Researcher: The binder covers a surface of helices and loops on a bacterial DUF2272 domain-containing protein, where aromatic side chains lie among acidic and basic ones.

The target is: MSDFKSELVRAAQAEKARFGGRDETKEEVKPILTEYWIDGGGRNSRAAEREIRARTAWSAAFISFVVKTALKESESSAAFEFSASHSIYAGAAIRNQLNNVRFPAFYGFPPTGEGAVKPEVGDLIGVTRVKWIDDYADALGAARAGETYYSHFDVVIKNDGNTVETIGGNVSNTVGPKTFRLSNGLLPNLPFRYDSAGRVISGPFICVIKHLTG

The starting minibinder, 68 residues long, is: VDYANMSPEEQRQLHQRRQQKRQDNIRELQALIAAAGRPSKAYQIELRRLQTGDFSLDGFTKEELEDD

Predicted complex (target, then binder):
Amino acid sequence: MSDFKSELVRAAQAEKARFGGRDETKEEVKPILTEYWIDGGGRNSRAAEREIRARTAWSAAFISFVVKTALKESESSAAFEFSASHSIYAGAAIRNQLNNVRFPAFYGFPPTGEGAVKPEVGDLIGVTRVKWIDDYADALGAARAGETYYSHFDVVIKNDGNTVETIGGNVSNTVGPKTFRLSNGLLPNLPFRYDSAGRVISGPFICVIKHLTG
Amino acid sequence: VDYANMSPEEQRQLHQRRQQKRQDNIRELQALIAAAGRPSKAYQIELRRLQTGDFSLDGFTKEELEDD
């Protein structure tokens, strides 16, 4: 039995290899996207087909898929709120932290500022994609209120003390990497970034989700 | 900050701050739509989502973006 964090990294790396850097519109990846929508995103076959045809954002379905795989392979009893929305499982993890939920479980921690935790290999790290959620305190308030919001979480696959590397879904329309420079081992304070239409592309880090066993 | 032991007043202040920022975003987008005179489909979709609070998906579909 492997631990959850090792199995999560393994699953994310395997999916990146399986996707092969292909754009989400390629016929070769449609069966893969179907798996993400069904097994990660909770869709049936017809609904998954509609999501793929509409090119609905699939990054949370991807994260849910690889987390589900890792929970199975590690035989972890931790509950994860599988969803096509990042804020749903991030909210669940934040509530677990607030309520001192018993190990093993997923817990949401501040990524920056007072009480910040360092990102570790096998964590999920997430940014906001809306202006009204700009730090952990906002994400916590949303979690308490049962509110959803646009966000984006990725799997940490590497940390050398100065840089973290991640794998996420729907990154440049593929399963792909990101890199972030650390500041004293912590995630950076990122600004909001906007597209030409004024929509938020990315924003500050709001949460580190950790699977903890005690 | 001790998030687990926040007072009810601290919780209310955080909630109010967040809701005010959301309302500011709505006003900002309404002003953009008004100034444009013929707003993009993406602006109209974003405004509808802000007003209804429906963020159950984490972004736009590409179809929604391409109809601008």
């Amino acid at each position: 039995m492997s631990d959850f964090k090792s199995e999560l990294v393994r699953a994310a790396q395997a999916e990146k290899a399986r996707f092969g850097g292909r754009d989400e519109t390629k016929e070769e990846v449609k069966p893969i996207l179907t798996e993400y929508w069904i097994d990660g995103g909770g869709r049936n076959s017809r609904a998954a087909e509609r999501e793929i045809r509409a090119r609905t954002a699939w990054s949370a379905a991807f994260i849910s898929f690889v987390v589900k795989t890792a929970l199975k392979e590690s035989e972890s009893s931790a509950a994860f709120e599988f969803s096509a929305s990042h804020s749903i499982y991030a909210g669940a993890a934040i509530r677990n932290q607030l309520n001192n939920v018993r190990f093993p479980a997923f817990y949401g921690f501040p990524p920056t500022g007072e009480g910040a935790v360092k990102p570790e290999v096998g964590d999920l790290i997430g940014v906001t994609r809306v202006k009204w959620i700009d730090d952990y305190a906002d994400a916590l308030g949303a979690a308490r209120a049962g509110e959803t919001y646009y966000s984006h979480f990725d799997v940490v696959i590497k940390n050398d003390g100065n840089t973290v590397e991640t794998i996420g879904g729907n990154v440049s329309n593929t399963v792909g990497p990101k890199t972030f420079r650390l500041s004293n081992g912590l995630l950076p304070n990122l600004p909001f970034r906007y597209d030409s239409a004024g929509r938020v592309i990315s924003g500050p880090f709001i949460c580190v989700i950790k699977h903890l066993t005690g | 900050v001790d998030y687990a032991n926040m007072s009810p007043e601290e919780q209310r202040q955080l909630h109010q701050r967040r809701q005010q920022k959301r309302q500011d975003n709505i006003r900002e987008l309404q002003a953009l739509i008004a100034a444009a005179g013929r707003p993009s489909k993406a602006y109209q979709i974003e405004l509808r989502r802000l007003q209804t609070g429906d963020f159950s998906l984490d972004g736009f579909t590409k179809e929604e973006l391409e109809d601008d």

Modeller: None of these binders has been made or assayed, so structures and outcomes alike are predictions. Each round mutates the incumbent, the best binder so far, and the contact partners I name belong to the target.

Researcher: What comes of Tyr3Gln, Arg22Asp and Phe55Val?

Modeller: They are predicted to impair binding severely. In the incumbent, Tyr3 lies against Tyr136, Ala137 and Leu140, while Arg22 and Phe55 meet Trp132. The variant cannot be placed reliably, so lost aromatic packing is only a plausible cause.

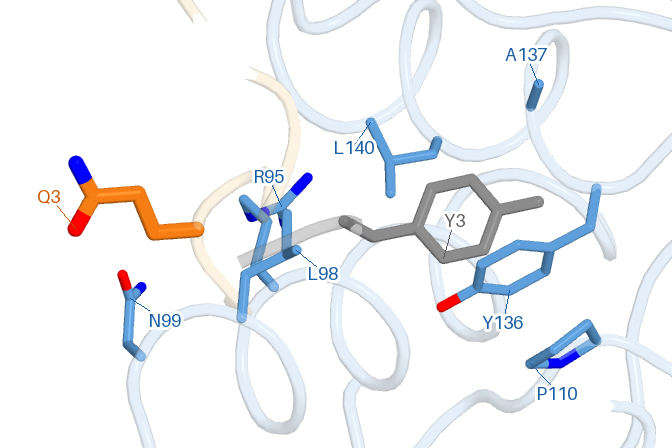
Tyr3Gln overlaid on the earlier pose near target Tyr136, Ala137 and Leu140, with the old side chain gray, the new orange and the target blue. Here and below, any dashes link polar atoms that lie close in one sampled model; the description keeps to bonds found in a majority of the models.

Researcher: And Tyr43Asp with Lys62Gln?

Modeller: Predicted binding improves, and both are kept. In helix 2, Asp43 trades tyrosine's contacts with Ala197 for a salt bridge to Arg199. In helix 3, Gln62 still rests against Arg55, without lysine's repelling charge. Both plausibly suit these basic patches.

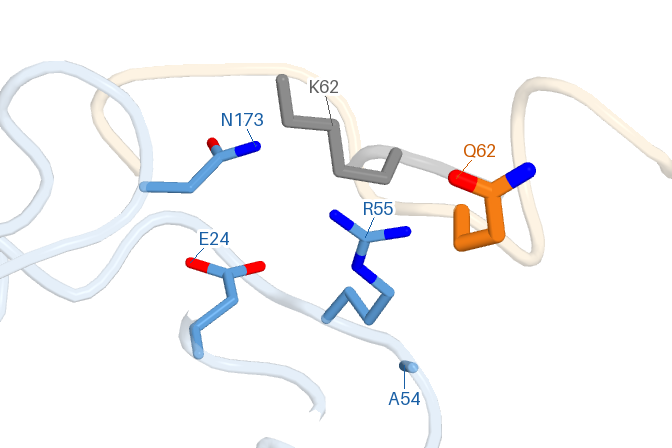
Lys62Gln beside target Ala54, Arg55 and Asn173.

Researcher: What about Val1Ala and Asp43Pro?

Modeller: The pair is expected to impair binding greatly. Ala1 preserves the backbone hydrogen bond to Glu114, but Pro43 loses the Arg199 bridge, making it the likelier cause.

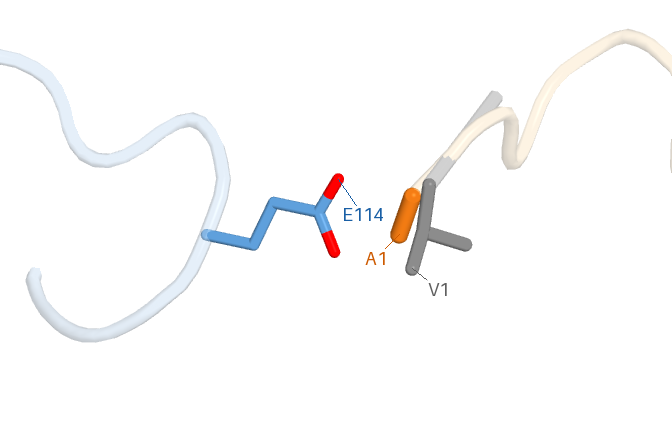
Val1Ala beside target Glu114.

Researcher: How do Lys21Asn and Ser56Phe fare?

Modeller: They sharply impair predicted binding, leaving no dependable model of the complex. From helix 1, Lys21 lies against Trp132 and pairs with Asp134 and Asp138, a double role that short, neutral asparagine probably cannot fill. Phenylalanine might also crowd the loop, where Ser56 only grazes the target.

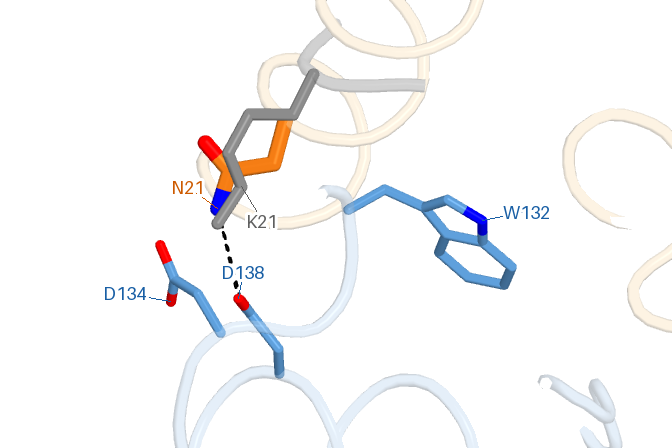
Lys21Asn near target Trp132, Asp134 and Asp138.

Researcher: Arg18Lys and Glu63Asp?

Modeller: Modelled binding is heavily impaired, although both charges are preserved. Arg18, in helix 1, fits against Trp132, Ile133, Asp138 and Gly141 and bridges to Glu147; lysine merely brushes that site. Asp63 also loses contact with Ala54. Arginine's reach and broad tip may matter beyond its charge.

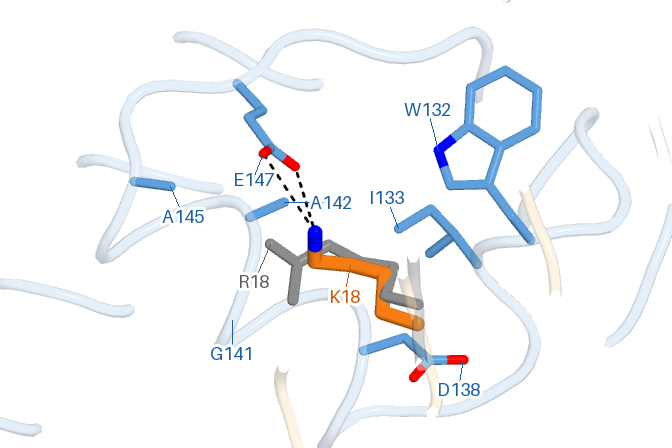
Arg18Lys among target Trp132, Ile133, Asp138 and Glu147.

Researcher: What do Tyr3Arg and Glu28Ser do?

Modeller: They are predicted to impair binding strongly. Arg3 touches Pro110 and Tyr136 but gives up Ala137, Leu140 and the backbone bond to Arg144, suggesting a poor match for this nonpolar patch. Ser28 loses helix 1's salt bridge to Lys131.

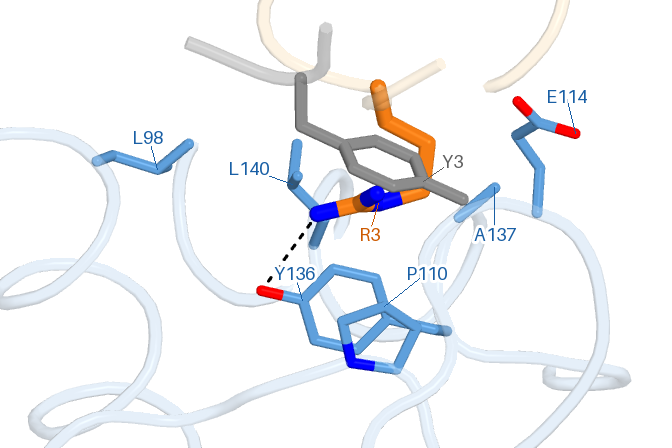
Tyr3Arg near target Pro110, Tyr136, Ala137 and Leu140.

Researcher: And Gln11Glu, Ser56Pro and Leu57Ala?

Modeller: Together they impair computed binding. Glu11 turns a hydrogen bond with Arg144 into a salt bridge, but in the loop Pro56 finds no lasting partner and Ala57 scarcely reaches Thr56. Losing leucine's packing there may outweigh the new bridge.

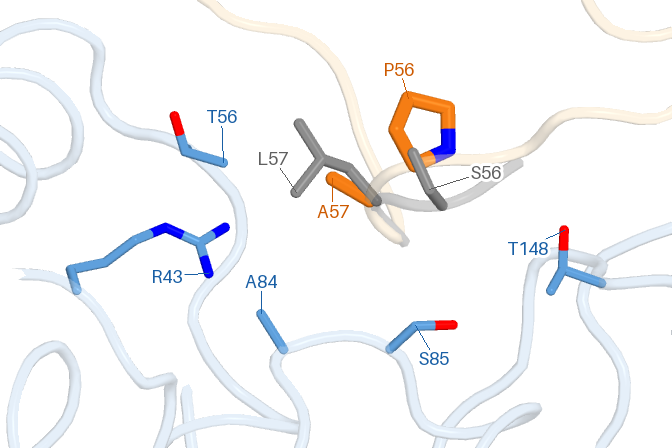
Leu57Ala and Ser56Pro near target Thr56, Ala84 and Ser85.

Researcher: What follows from Lys21Met, Leu57Thr and Thr61Leu?

Modeller: A large impairment of binding is predicted. Met21 retains Trp132 but cannot form salt bridges with the aspartates, Thr57 makes only glancing contacts, and position 61 moves from Thr56 to Arg129. The whole binder shifts, which blurs the individual effects.

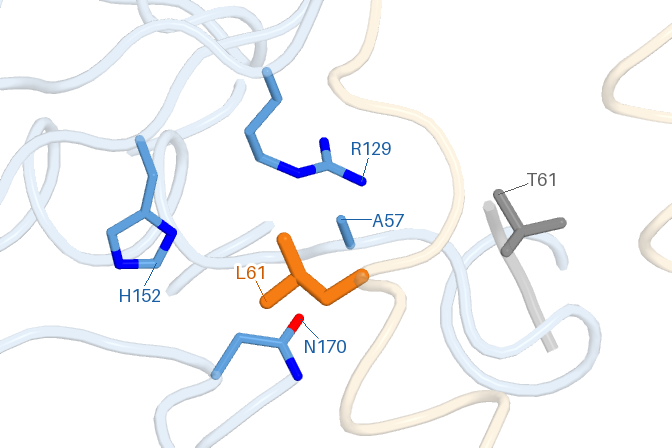
Thr61Leu near target Ala57 and Arg129, with the old binder overlaid on the new pose.

Researcher: Arg18Asp with Lys21Asn?

Modeller: Expected binding is severely impaired, and no trustworthy arrangement emerges. The mutations remove the positive partners of Asp134, Asp138 and Glu147, and this acidic patch probably repels the binder's new aspartate.

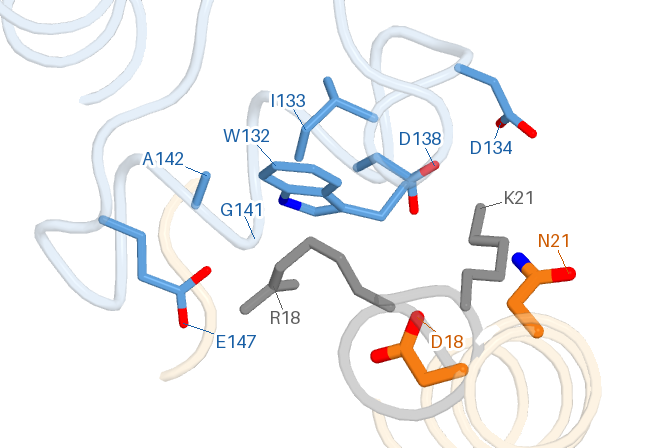
Arg18Asp and Lys21Asn overlaid on the earlier pose near target Asp134, Asp138 and Glu147.

Researcher: How about Arg49Ile and Leu50Ala in helix 2?

Modeller: They greatly impair modelled binding. Ile49 cannot make arginine's hydrogen bond to Tyr150, while Ala50 still meets Trp132, presumably covering less of the ring. The binder's Leu57 and Asp58 lose contacts too.

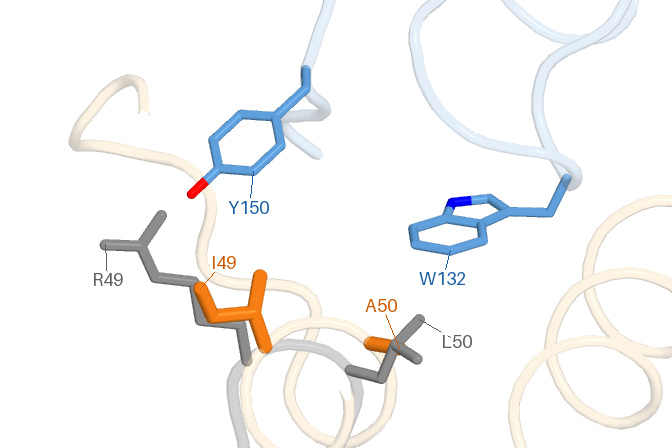
Arg49Ile and Leu50Ala beside target Trp132 and Tyr150.

Researcher: And Ser40Glu, Ala42Leu and Gly59Met?

Modeller: This round is predicted to impair binding. Glu40 gains a bridge to Arg199, position 42 remains marginal, and Met59 settles against Arg55, Thr56 and Ala57. Those gains don't explain the result, though the binder's Asp58 loses its bond to Ser151, perhaps because the loop depends on glycine's flexibility.

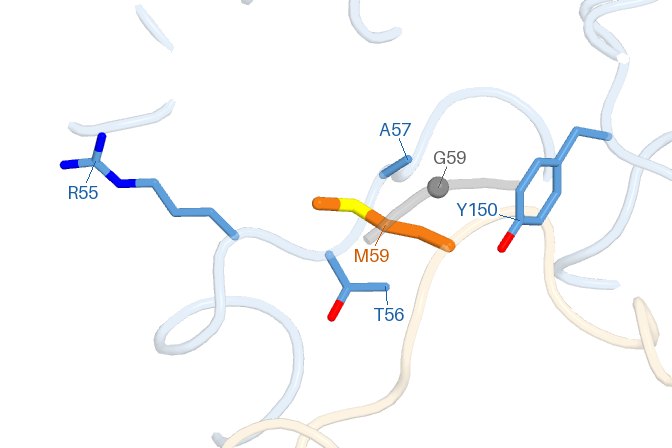
Gly59Met near target Arg55, Thr56 and Ala57.

Researcher: What happens with Arg22Val and Phe55Leu?

Modeller: Computed binding is impaired. Both still touch Trp132, but Leu55 lacks phenylalanine's packing against Tyr149 and Tyr150, and the binder repositions. A ring probably spans these aromatic residues better.

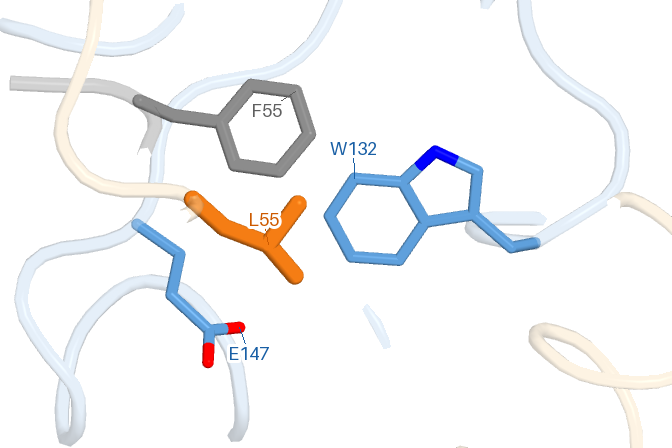
Phe55Leu near target Trp132 and Glu147, with the old binder overlaid on the new pose.

Researcher: Arg18His and Asp58Val?

Modeller: They are expected to impair binding sharply. His18 reaches Glu147 with a hydrogen bond in place of the salt bridge. In the loop, nonpolar Val58 cannot reproduce aspartate's hydrogen bonds to the backbone of His86 and Ser151. Either loss could contribute.

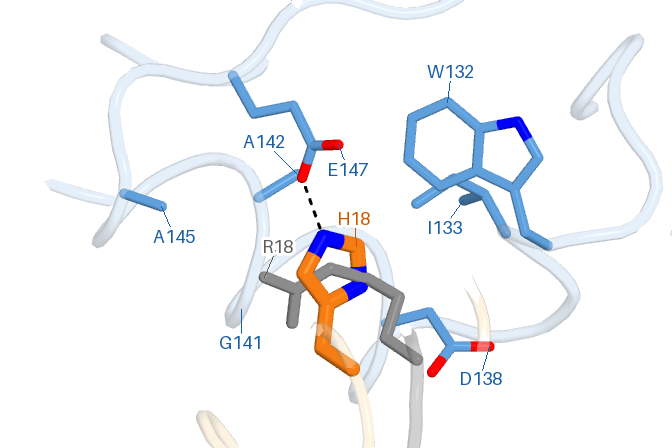
Arg18His near target Gly141, Ala142 and Glu147.

Researcher: What about Leu32Lys and Thr61Ser?

Modeller: They are predicted to improve binding and join the incumbent. Where leucine hardly reaches Ala197, Lys32 in helix 1 bonds to its backbone, possibly outweighing repulsion from the target's Arg199. In the loop, Ser61 contacts Ala54 instead of Thr56.

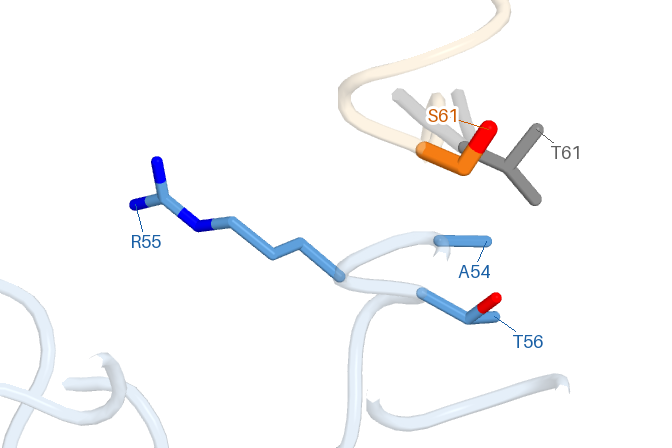
Thr61Ser beside target Ala54, Arg55 and Thr56.

Researcher: How do Arg18Asn and Leu57Met fare?

Modeller: Predicted binding is greatly impaired. Asn18 holds on to Asp138 but loses Ile133, Gly141 and the Glu147 bridge, while Met57 swaps Thr56 for Trp37. Asparagine seems too short to span the site.

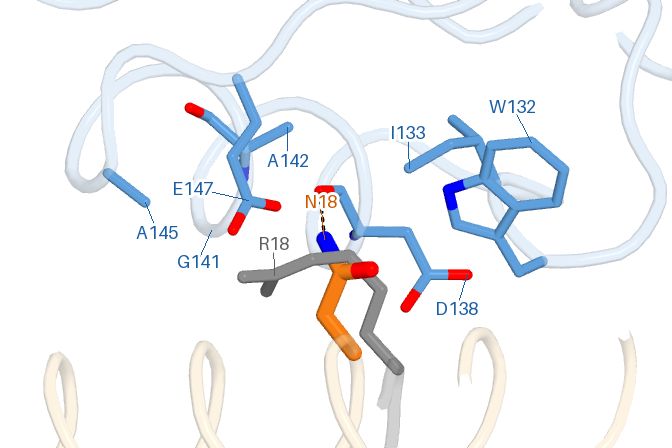
Arg18Asn among target Ile133, Asp138 and Glu147.

Researcher: And Arg49Lys with Asp58Glu?

Modeller: Modelled binding is essentially unchanged, so the incumbent stays. Lys49 loses the Tyr150 hydrogen bond, while Glu58 keeps the bonds to His86 and Ser151 and adds a salt bridge to Arg129. Loss and gain may cancel.

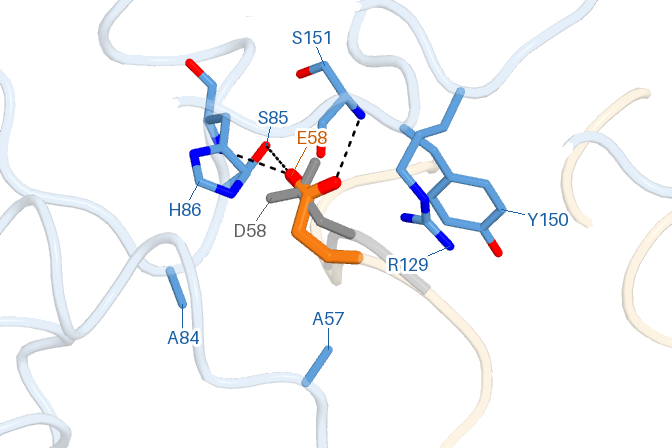
Asp58Glu near target His86, Arg129 and Ser151.

Researcher: Asn25Gln, Ser56Pro and Phe60Leu?

Modeller: These improve predicted binding and are carried forward. The longer Gln25 in helix 1 rests against Lys131, while loop positions 56 and 60 remain peripheral. Elsewhere, the binder's Glu46 gains a hydrogen bond to Tyr150 and its Leu57 reaches Trp37, so a reshaped loop may contribute.

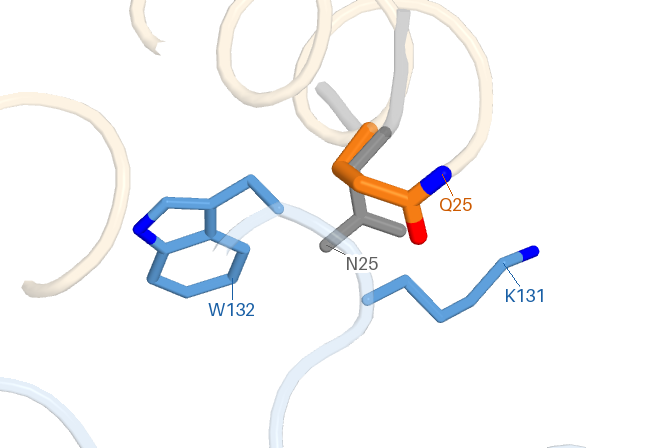
Asn25Gln beside target Lys131 and Trp132.

Researcher: What comes of Arg18Gln, Glu46Asp and Asp58Glu?

Modeller: They are predicted to impair binding severely. Gln18 loses Gly141 and the Glu147 bridge. Asp46 still bonds to Tyr150 and gains a bridge to Arg199, and Glu58 keeps its backbone partners, so suspicion falls on position 18.

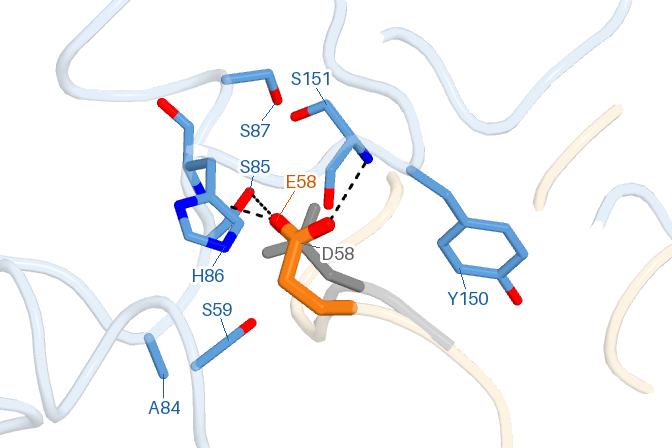
Asp58Glu near target Ser85, His86 and Ser151.

Researcher: Which design is best overall?

Modeller: The one carrying Asn25Gln, Leu32Lys, Tyr43Asp, Ser56Pro, Phe60Leu, Thr61Ser and Lys62Gln. It is predicted to bind far better than the starting binder, with a confidently modelled interface.

Its sequence is: VDYANMSPEEQRQLHQRRQQKRQDQIRELQAKIAAAGRPSKADQIELRRLQTGDFPLDGLSQEELEDD

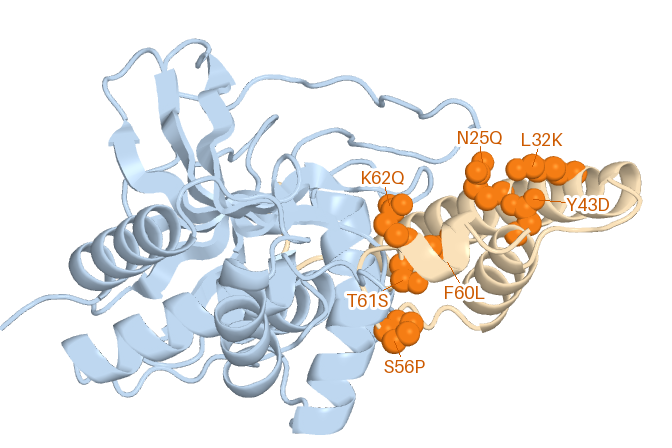
The final complex, with the target pale blue, the binder pale orange and side chains that differ from the start as orange spheres.

Researcher: What does this target want from a binder?

Modeller: The mutations come in groups, so individual roles are inferred. The predictions favor arginine at binder position 18 and lysine at 21, long positive side chains that combine packing with salt bridges to the target's Asp134, Asp138 and Glu147. They also favor aromatic rings at binder positions 3 and 55, leucines at 50 and 57, and an acid at 58 to accept backbone hydrogen bonds. Near the target's Arg199 and Arg55, they prefer aspartate at 43 and neutral glutamine at 62.

The changes to avoid, on these predictions, are replacing the binder's Arg18, even with lysine, neutralizing its Lys21, putting proline at 43, and shrinking the hydrophobic side chains that face the target's Trp132.